# Nanobody variants against a fibronectin type-III domain of tenascin-R

An arginine stands out on one face of this fibronectin type-III domain of human tenascin-R. It is the only basic residue in a site otherwise made of acidic, polar and nonpolar ones, spread over several strands and their adjoining loops.

Target sequence: SHLHFSHVTSSSVNITWSDPSPPADRLILNYSPRDEEEEMMEVSLDATKRHAVLMGLQPATEYIVNLVAVHGTVTSEPIVGSITTGID

Starting nanobody (VHH): EVQLLESGGGLVQPGGSLRLSCAASGFTFSKFALSWVRQAPGKGPEWVSAIYANGDPTDYADSVKGRFTISRDNSKNTLYLQMNSLRAEDTAVYYCAKLAFIDGRYELYRGQGTLVTVSS

Predicted complex (target, then binder):
């Protein structure tokens, strides 16, 4: 599975994905600028979600995005992607 | 060091209420989504509820919707679970949890838990 990015602006991005495997109770999506993990933000998503919109991003900045499936206390290998936001 | 300390459990009759707390330290609380997970005797862990870093949106397992309310106070680094209309099947050890990146892998980090017993 891969993260797909679309509608990339200087401050936002749409993310889509398919089929987290195996089935999960929750999805956790986190993102931060590359090499700035202390600036990471994290959201919890219902396991049926296949889309997210990230807002409030810094312009001209590469973000590392991770999607992790959680079942009980067990986590999946993350689906990792990166995207660079636009210039203002 | 990340620490999560659950409290507020106890013995309660069916139909009763309890409020659980989770005191957090060792990380920037306001940046992480947090969740409650429970484990009944002899069963595997069950996700109960989750809350975004900013406190919205919230979500619940079907088995607790309408009875439990998750909330957080970022100024006190504390996560809460208000449990109303308790039933015998809610008996479990309740844990608060956050996703942690440890030694190259994501893990669901949790505290030692607080026991809730619902019994006549």
């Amino acid at each position: 599975s891969h993260l797909h990015f679309s509608h990339v602006t200087s401050s936002s991005v749409n993310i889509t994905w398919s089929d987290p495997s195996p089935p999960a109770d929750r999805l956790i999506l986190n993102y931060s600028p590359r090499d700035e993990e202390e600036e990471m933000m994290e959201v919890s998503l219902d396991a049926t979600k296949r889309h997210a919109v990230l807002m409030g991003l810094q312009p001209a900045t590469e973000y590392i995005v991770n999607l992790v499936a959680v079942h009980g206390t067990v986590t999946s290998e993350p689906i990792v992607g990166s995207i660079t936001t636009g210039i203002d | 060091e990340v620490q999560l300390l659950e409290s507020g459990g106890g013995l309660v009759q069916p139909g009763g209420s309890l409020r659980l707390s989770c005191a957090a330290s060792g990380f920037t609380f306001s940046k992480f989504a947090l969740s409650w997970v429970r484990q009944a005797p002899g069963k595997g862990p069950e996700w109960v509820s989750a809350i975004y870093a900013n406190g919205d949106p919230t979500d619940y397992a079907d088995s607790v919707k309408g009875r439990f309310t998750i909330s957080r106070d970022n100024s006190k680094n504390t996560l809460y679970l208000q449990m109303n209309s308790l039933r015998a099947e809610d008996t479990a050890v309740y844990y608060c949890a956050k996703l942690a990146f440890i030694d190259g892998r994501y893990e669901l980090y949790r505290g030692q838990g607080t026991l809730v017993t619902v019994s006549s």

Every structure and every change in binding described here comes from a prediction model, with nothing measured at the bench. Residues are numbered sequentially along each chain, not by an antibody scheme. Each candidate is built on the best design so far, called the reference, and compared with it. The first reference is the starting nanobody, which the model cannot place on the target with confidence.

## A33S

Ala33, in the binder's CDR1, becomes serine, adding a hydroxyl to a very small side chain. With the starting placement uncertain, the alanine has no known partners. The mutation is predicted to be neutral, and the candidate fares as poorly as the start. A hydroxyl here is apparently too little to settle the complex, and the reference stays the same.

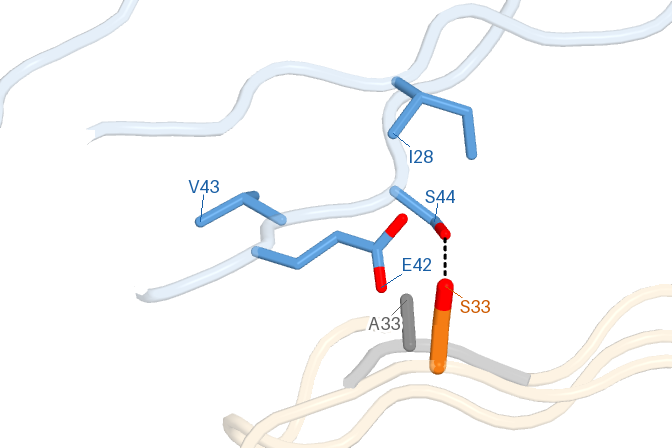
A33S near target Ile28, Glu42, Val43 and Ser44, with the old side chain in gray, the new one in orange and target residues in blue. These views use one predicted model apiece and draw its polar contacts as dashes; a bond that most other predictions lack is treated as absent in the text.

## F32Y

The neighboring CDR1 residue, Phe32, also has no assignable contacts, and tyrosine keeps its ring while adding a polar tip. The candidate comes out level with the reference in the prediction. It still lacks a reliable binding mode, so it says little about what this position prefers. Phe32 stays.

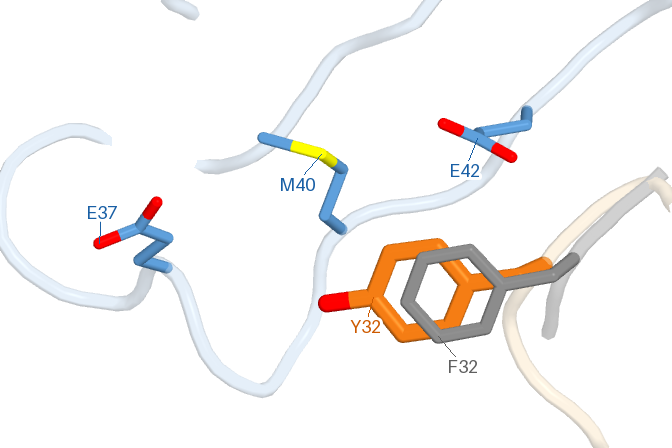
F32Y, shown with target Glu37, Met40 and Glu42.

## L99Y+E107Q

Two mutations come together in the binder's CDR3: Leu99 becomes a larger, aromatic tyrosine, and Glu107 loses its charge as glutamine. Neither original residue has a defined partner. By the model, this candidate is no more likely to bind than the start. Its placement remains uncertain, leaving no contacts to interpret, and neither mutation is kept.

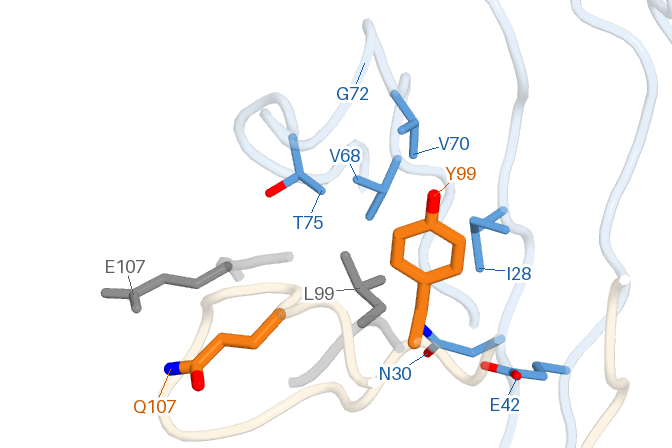
L99Y+E107Q, with target residues including Ile28, Glu42, Val68 and Thr75.

## A33E

Binder Ala33, still without defined contacts, is replaced by glutamate, which is longer and negatively charged. Predicted affinity rises sharply, and the candidate becomes the reference.

The model now finds a definite complex. Glu33 lies against target Arg26 and Ser44, forming a salt bridge with the first and a hydrogen bond with the second. Reach and charge together probably explain the gain, since neither alanine nor serine can offer the arginine a carboxylate.

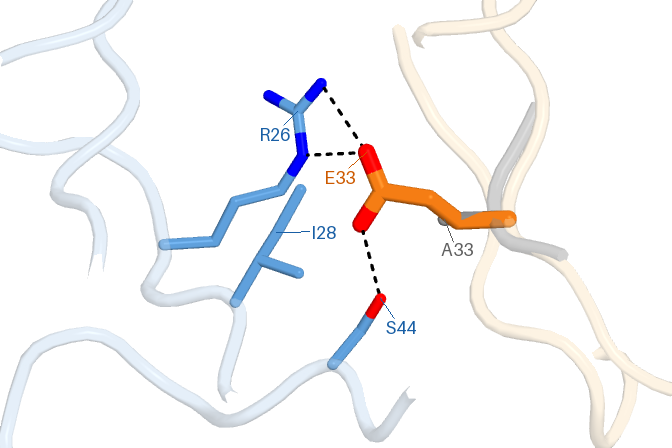
A33E with target Arg26, Ile28 and Ser44, the old binder overlaid on the new pose.

## Y106I

Isoleucine replaces Tyr106 in the binder's CDR3. In the reference, the tyrosine rests against target Ile28, Glu42, Val68 and Thr75 and hydrogen-bonds to Asn30 and Glu42. The mutation is predicted to be strongly deleterious and is dropped.

The nanobody no longer has a dependable position on the target. Isoleucine is hydrophobic but short and branched, so it likely cannot cover the same surface, and its side chain makes no hydrogen bonds.

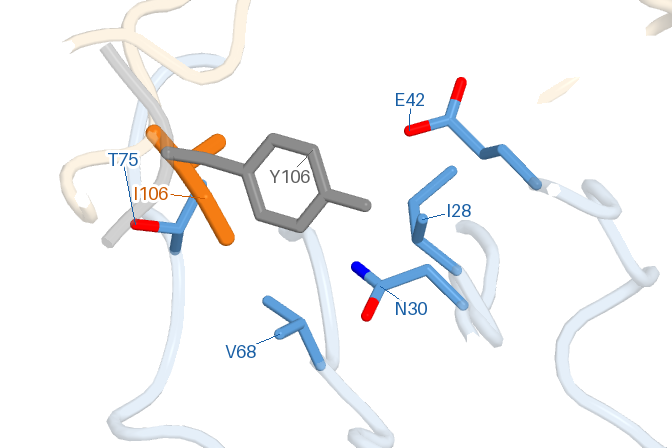
Y106I among target Ile28, Asn30, Glu42, Val68 and Thr75.

## R105H

Binder Arg105, in CDR3, only grazes target Glu77. Histidine makes the side chain shorter and mostly uncharged. Predicted affinity is about unchanged, and the reference keeps its arginine. His105 makes no lasting contact with the target, which suggests that the marginal approach to Glu77 contributes little despite the opposite charges.

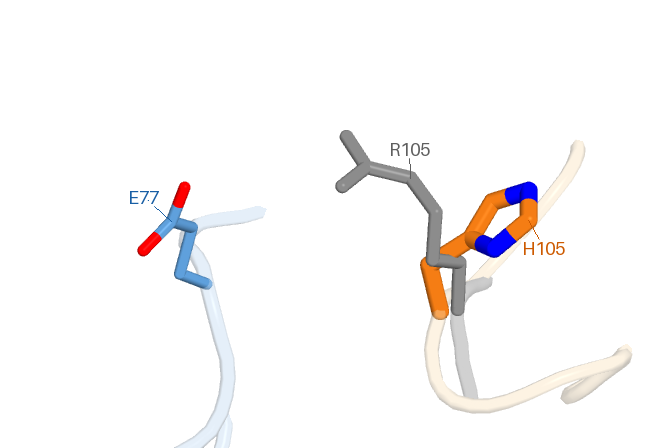
R105H beside target Glu77.

## Y52G+D103R

Binder Tyr52, a CDR2 residue lying against target Ser44 and Leu45, loses its side chain. In CDR3, Asp103, which has no persistent target contact, reverses its charge. The pair comes out ahead in the prediction, and both mutations join A33E in the reference.

Gly52 just brushes Ser44, and Arg103 finds no regular partner. Elsewhere, binder Glu33 gains contact with target Ile28 and a hydrogen bond from its own backbone to Glu42. Binder Ala50 now meets target Arg26, while Tyr106 stops packing against target Glu42 but keeps the hydrogen bond. Removing the bulky ring may let the nanobody sit closer to the strands, and the added positive charge may suit an acidic target. Neither mutation is tested alone, so the credit cannot be assigned.

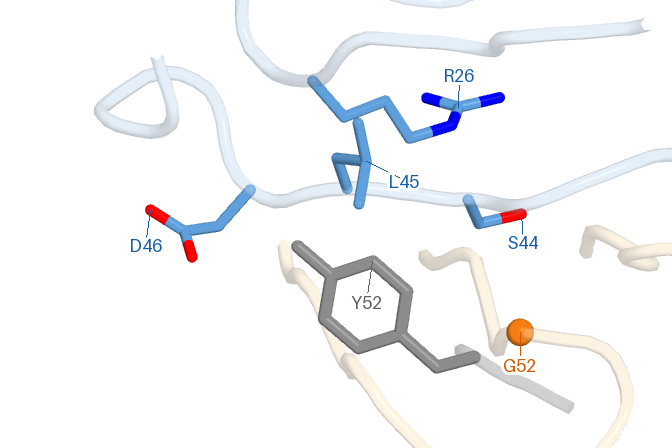
Y52G with target Arg26, Ser44, Leu45 and Asp46.

## F101H

Phe101, in the binder's CDR3, sits against target Asn30, Met40, Asn66 and Pro78. Histidine offers a smaller, more polar ring. The candidate is much less likely to bind, by the model, and Phe101 is retained.

His101 instead touches target Glu37 and hydrogen-bonds to it. Binder Lys31 gains a salt bridge to target Glu39 and hydrogen bonds with the backbone of Glu38 and Glu42. Meanwhile, binder Glu33 loses its packing against Arg26, and framework Trp47 leaves target Gly72 and Thr73. The whole interface seems to shift, and the new polar contacts apparently cannot make up for the lost packing.

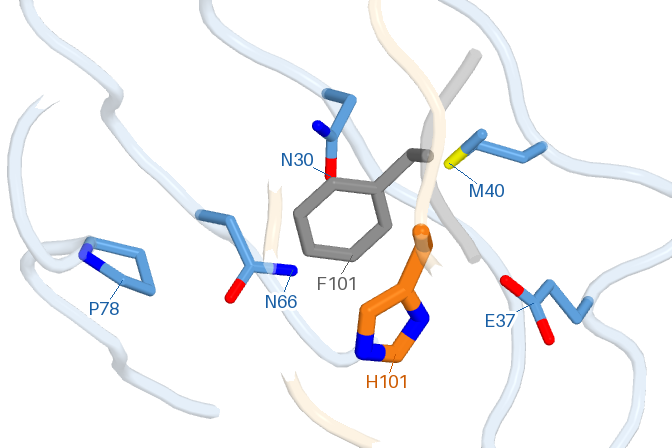
F101H with target Asn30, Glu37, Met40, Asn66 and Pro78.

## P57Q+Y106H

Binder Pro57, which contacts target Ser44 and Leu45 from CDR2, becomes glutamine. Binder Tyr106, which covers target Ile28, Val68 and Thr75 and hydrogen-bonds to Asn30 and Glu42, becomes histidine. Predicted affinity falls steeply, and the pair is discarded.

The model gives no trustworthy complex. The resemblance to Y106I points to the loss of tyrosine as the cause, although this candidate cannot separate the two mutations.

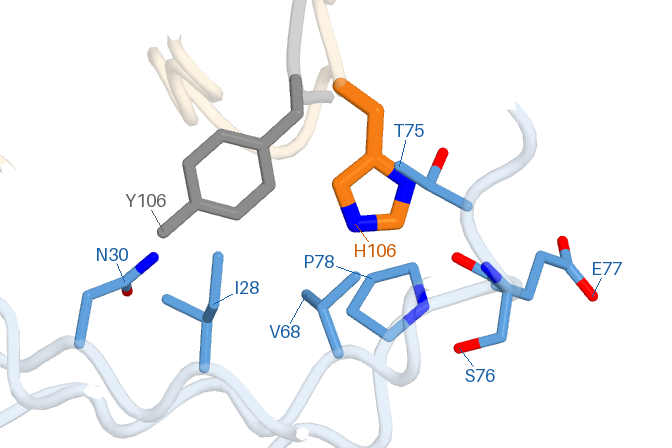
Y106H, with target residues including Ile28, Asn30, Val68 and Thr75.

## Y106L

Here leucine takes the place of binder Tyr106, over the same target patch of Ile28, Val68 and Thr75. The candidate comes out far behind in the prediction, so the tyrosine stays.

Once again the binding mode becomes uncertain. Taken with the isoleucine and histidine candidates, this suggests that the position needs both a large ring and a hydroxyl that reaches target Asn30 and Glu42. These variants do not show which feature matters more.

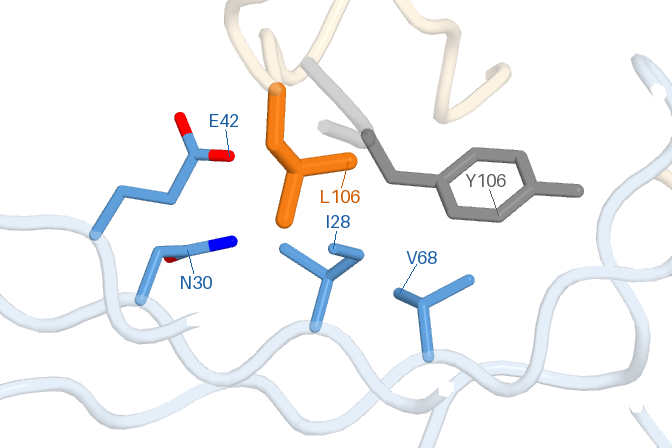
Y106L with target Ile28, Asn30, Glu42 and Val68, the old binder overlaid on the new pose.

## G52Q+P57A

Both mutations are in the binder's CDR2. Gly52, only just in contact with target Ser44, grows to glutamine, while Pro57, against Ser44 and Leu45, shrinks to alanine. The combination is predicted to be deleterious and is not carried forward.

Gln52 still only skims Ser44, and Ala57 has no stable contact. Binder Glu33 loses its contact with Ile28 and its backbone hydrogen bond to Glu42, and binder Trp47 parts from Thr73. Binder Val37, Leu99 and Tyr106 gain packing against target Thr73, Val70 and Glu42, respectively. Bulk at position 52 may undo the closer seating of Glu33, but the lost proline contacts could equally be responsible.

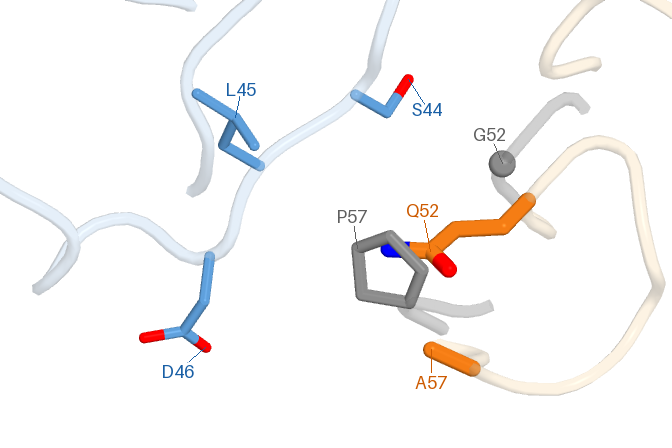
G52Q+P57A opposite target Ser44, Leu45 and Asp46.

## P57Q

Binder Pro57, resting on target Ser44 and Leu45, becomes glutamine with no accompanying change. The mutation is predicted to be beneficial and enters the reference.

Gln57 keeps both contacts, extends to target Asp46 and hydrogen-bonds to its backbone. Binder Trp47 gains contact with target Asp25, while binder Asp59 meets Arg26 and is no longer close to the like charge of Asp25. The long amide side chain probably helps by reaching a backbone group that proline cannot. This result also makes Y106H the likely cause of the loss in P57Q+Y106H.

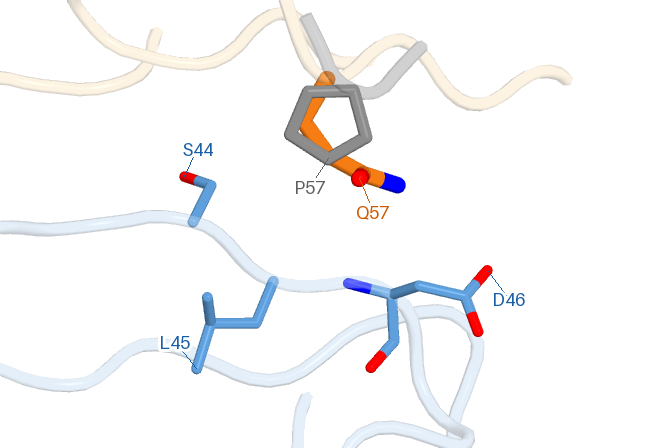
P57Q alongside target Ser44, Leu45 and Asp46.

## Q57G

Glycine removes the side chain of binder Gln57, which spans target Ser44, Leu45 and Asp46. Predicted affinity falls, and the reference keeps glutamine.

Gly57 holds no consistent contact. Binder Trp47 and Ala50 lose target Asp25 and Arg26, respectively, while binder Ala53 gains Glu42. Binder Lys31 trades its hydrogen bond with the Met40 backbone for a salt bridge to Glu39 and a backbone-to-backbone hydrogen bond with Glu42. As with alanine, the residue at position 57 seems too small to reach the target, and glycine may also loosen the loop.

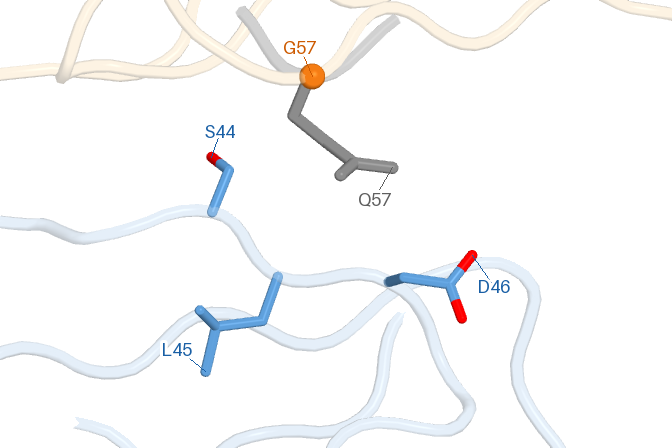
Q57G, shown with target Ser44, Leu45 and Asp46.

## F101T

Threonine, small and polar, replaces binder Phe101, whose ring contacts target Asn30, Met40, Asn66 and Pro78. The candidate comes out far behind in the prediction and is set aside.

The model can no longer place the nanobody reliably. Together with F101H, this suggests that the surface around target Met40 and Pro78 needs a large nonpolar side chain.

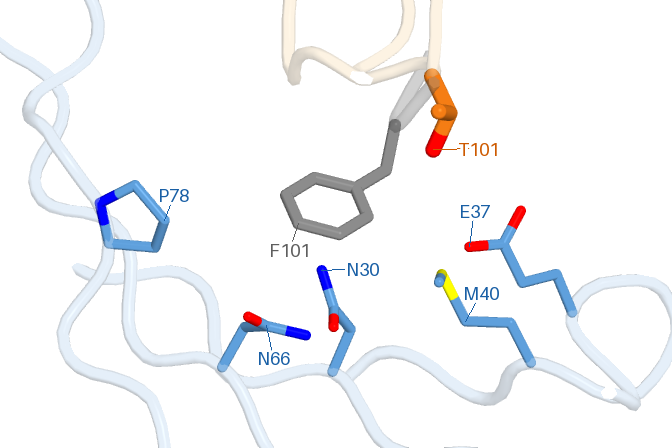
F101T near target Asn30, Glu37, Met40, Asn66 and Pro78.

## A33E+Y52G+P57Q+D103R

The best design of the series carries these four mutations. It comes out far ahead of the start in the prediction, and its interface is modelled with confidence.

Final sequence: EVQLLESGGGLVQPGGSLRLSCAASGFTFSKFELSWVRQAPGKGPEWVSAIGANGDQTDYADSVKGRFTISRDNSKNTLYLQMNSLRAEDTAVYYCAKLAFIRGRYELYRGQGTLVTVSS

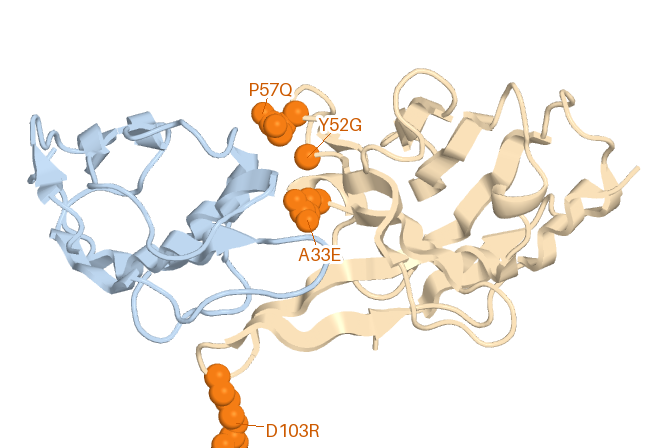
The whole final complex, with the target in pale blue, the binder in pale orange and the side chains that differ from the start as orange spheres.

## What the target wants from a binder

The predictions favor a glutamate at binder position 33, where it pairs with target Arg26 and hydrogen-bonds to Ser44. They also favor two aromatic residues in CDR3. Phe101 covers the surface around target Met40 and Pro78, and Tyr106 lies over Ile28, Val68 and Thr75 while bonding to Asn30 and Glu42. In CDR2, glutamine is preferred at position 57, where it reaches the backbone of target Asp46. Binder Gly52 and Arg103 are supported only as a pair, and position 105 accepts either arginine or histidine.

The predictions argue against alanine or serine at 33, very small residues at 57, smaller polar residues at 101, and aliphatic residues, and probably histidine, at 106. Extra polar contacts with the target's acidic stretch from Glu37 to Glu39 appear to be a poor trade when they come at the cost of packing around Arg26.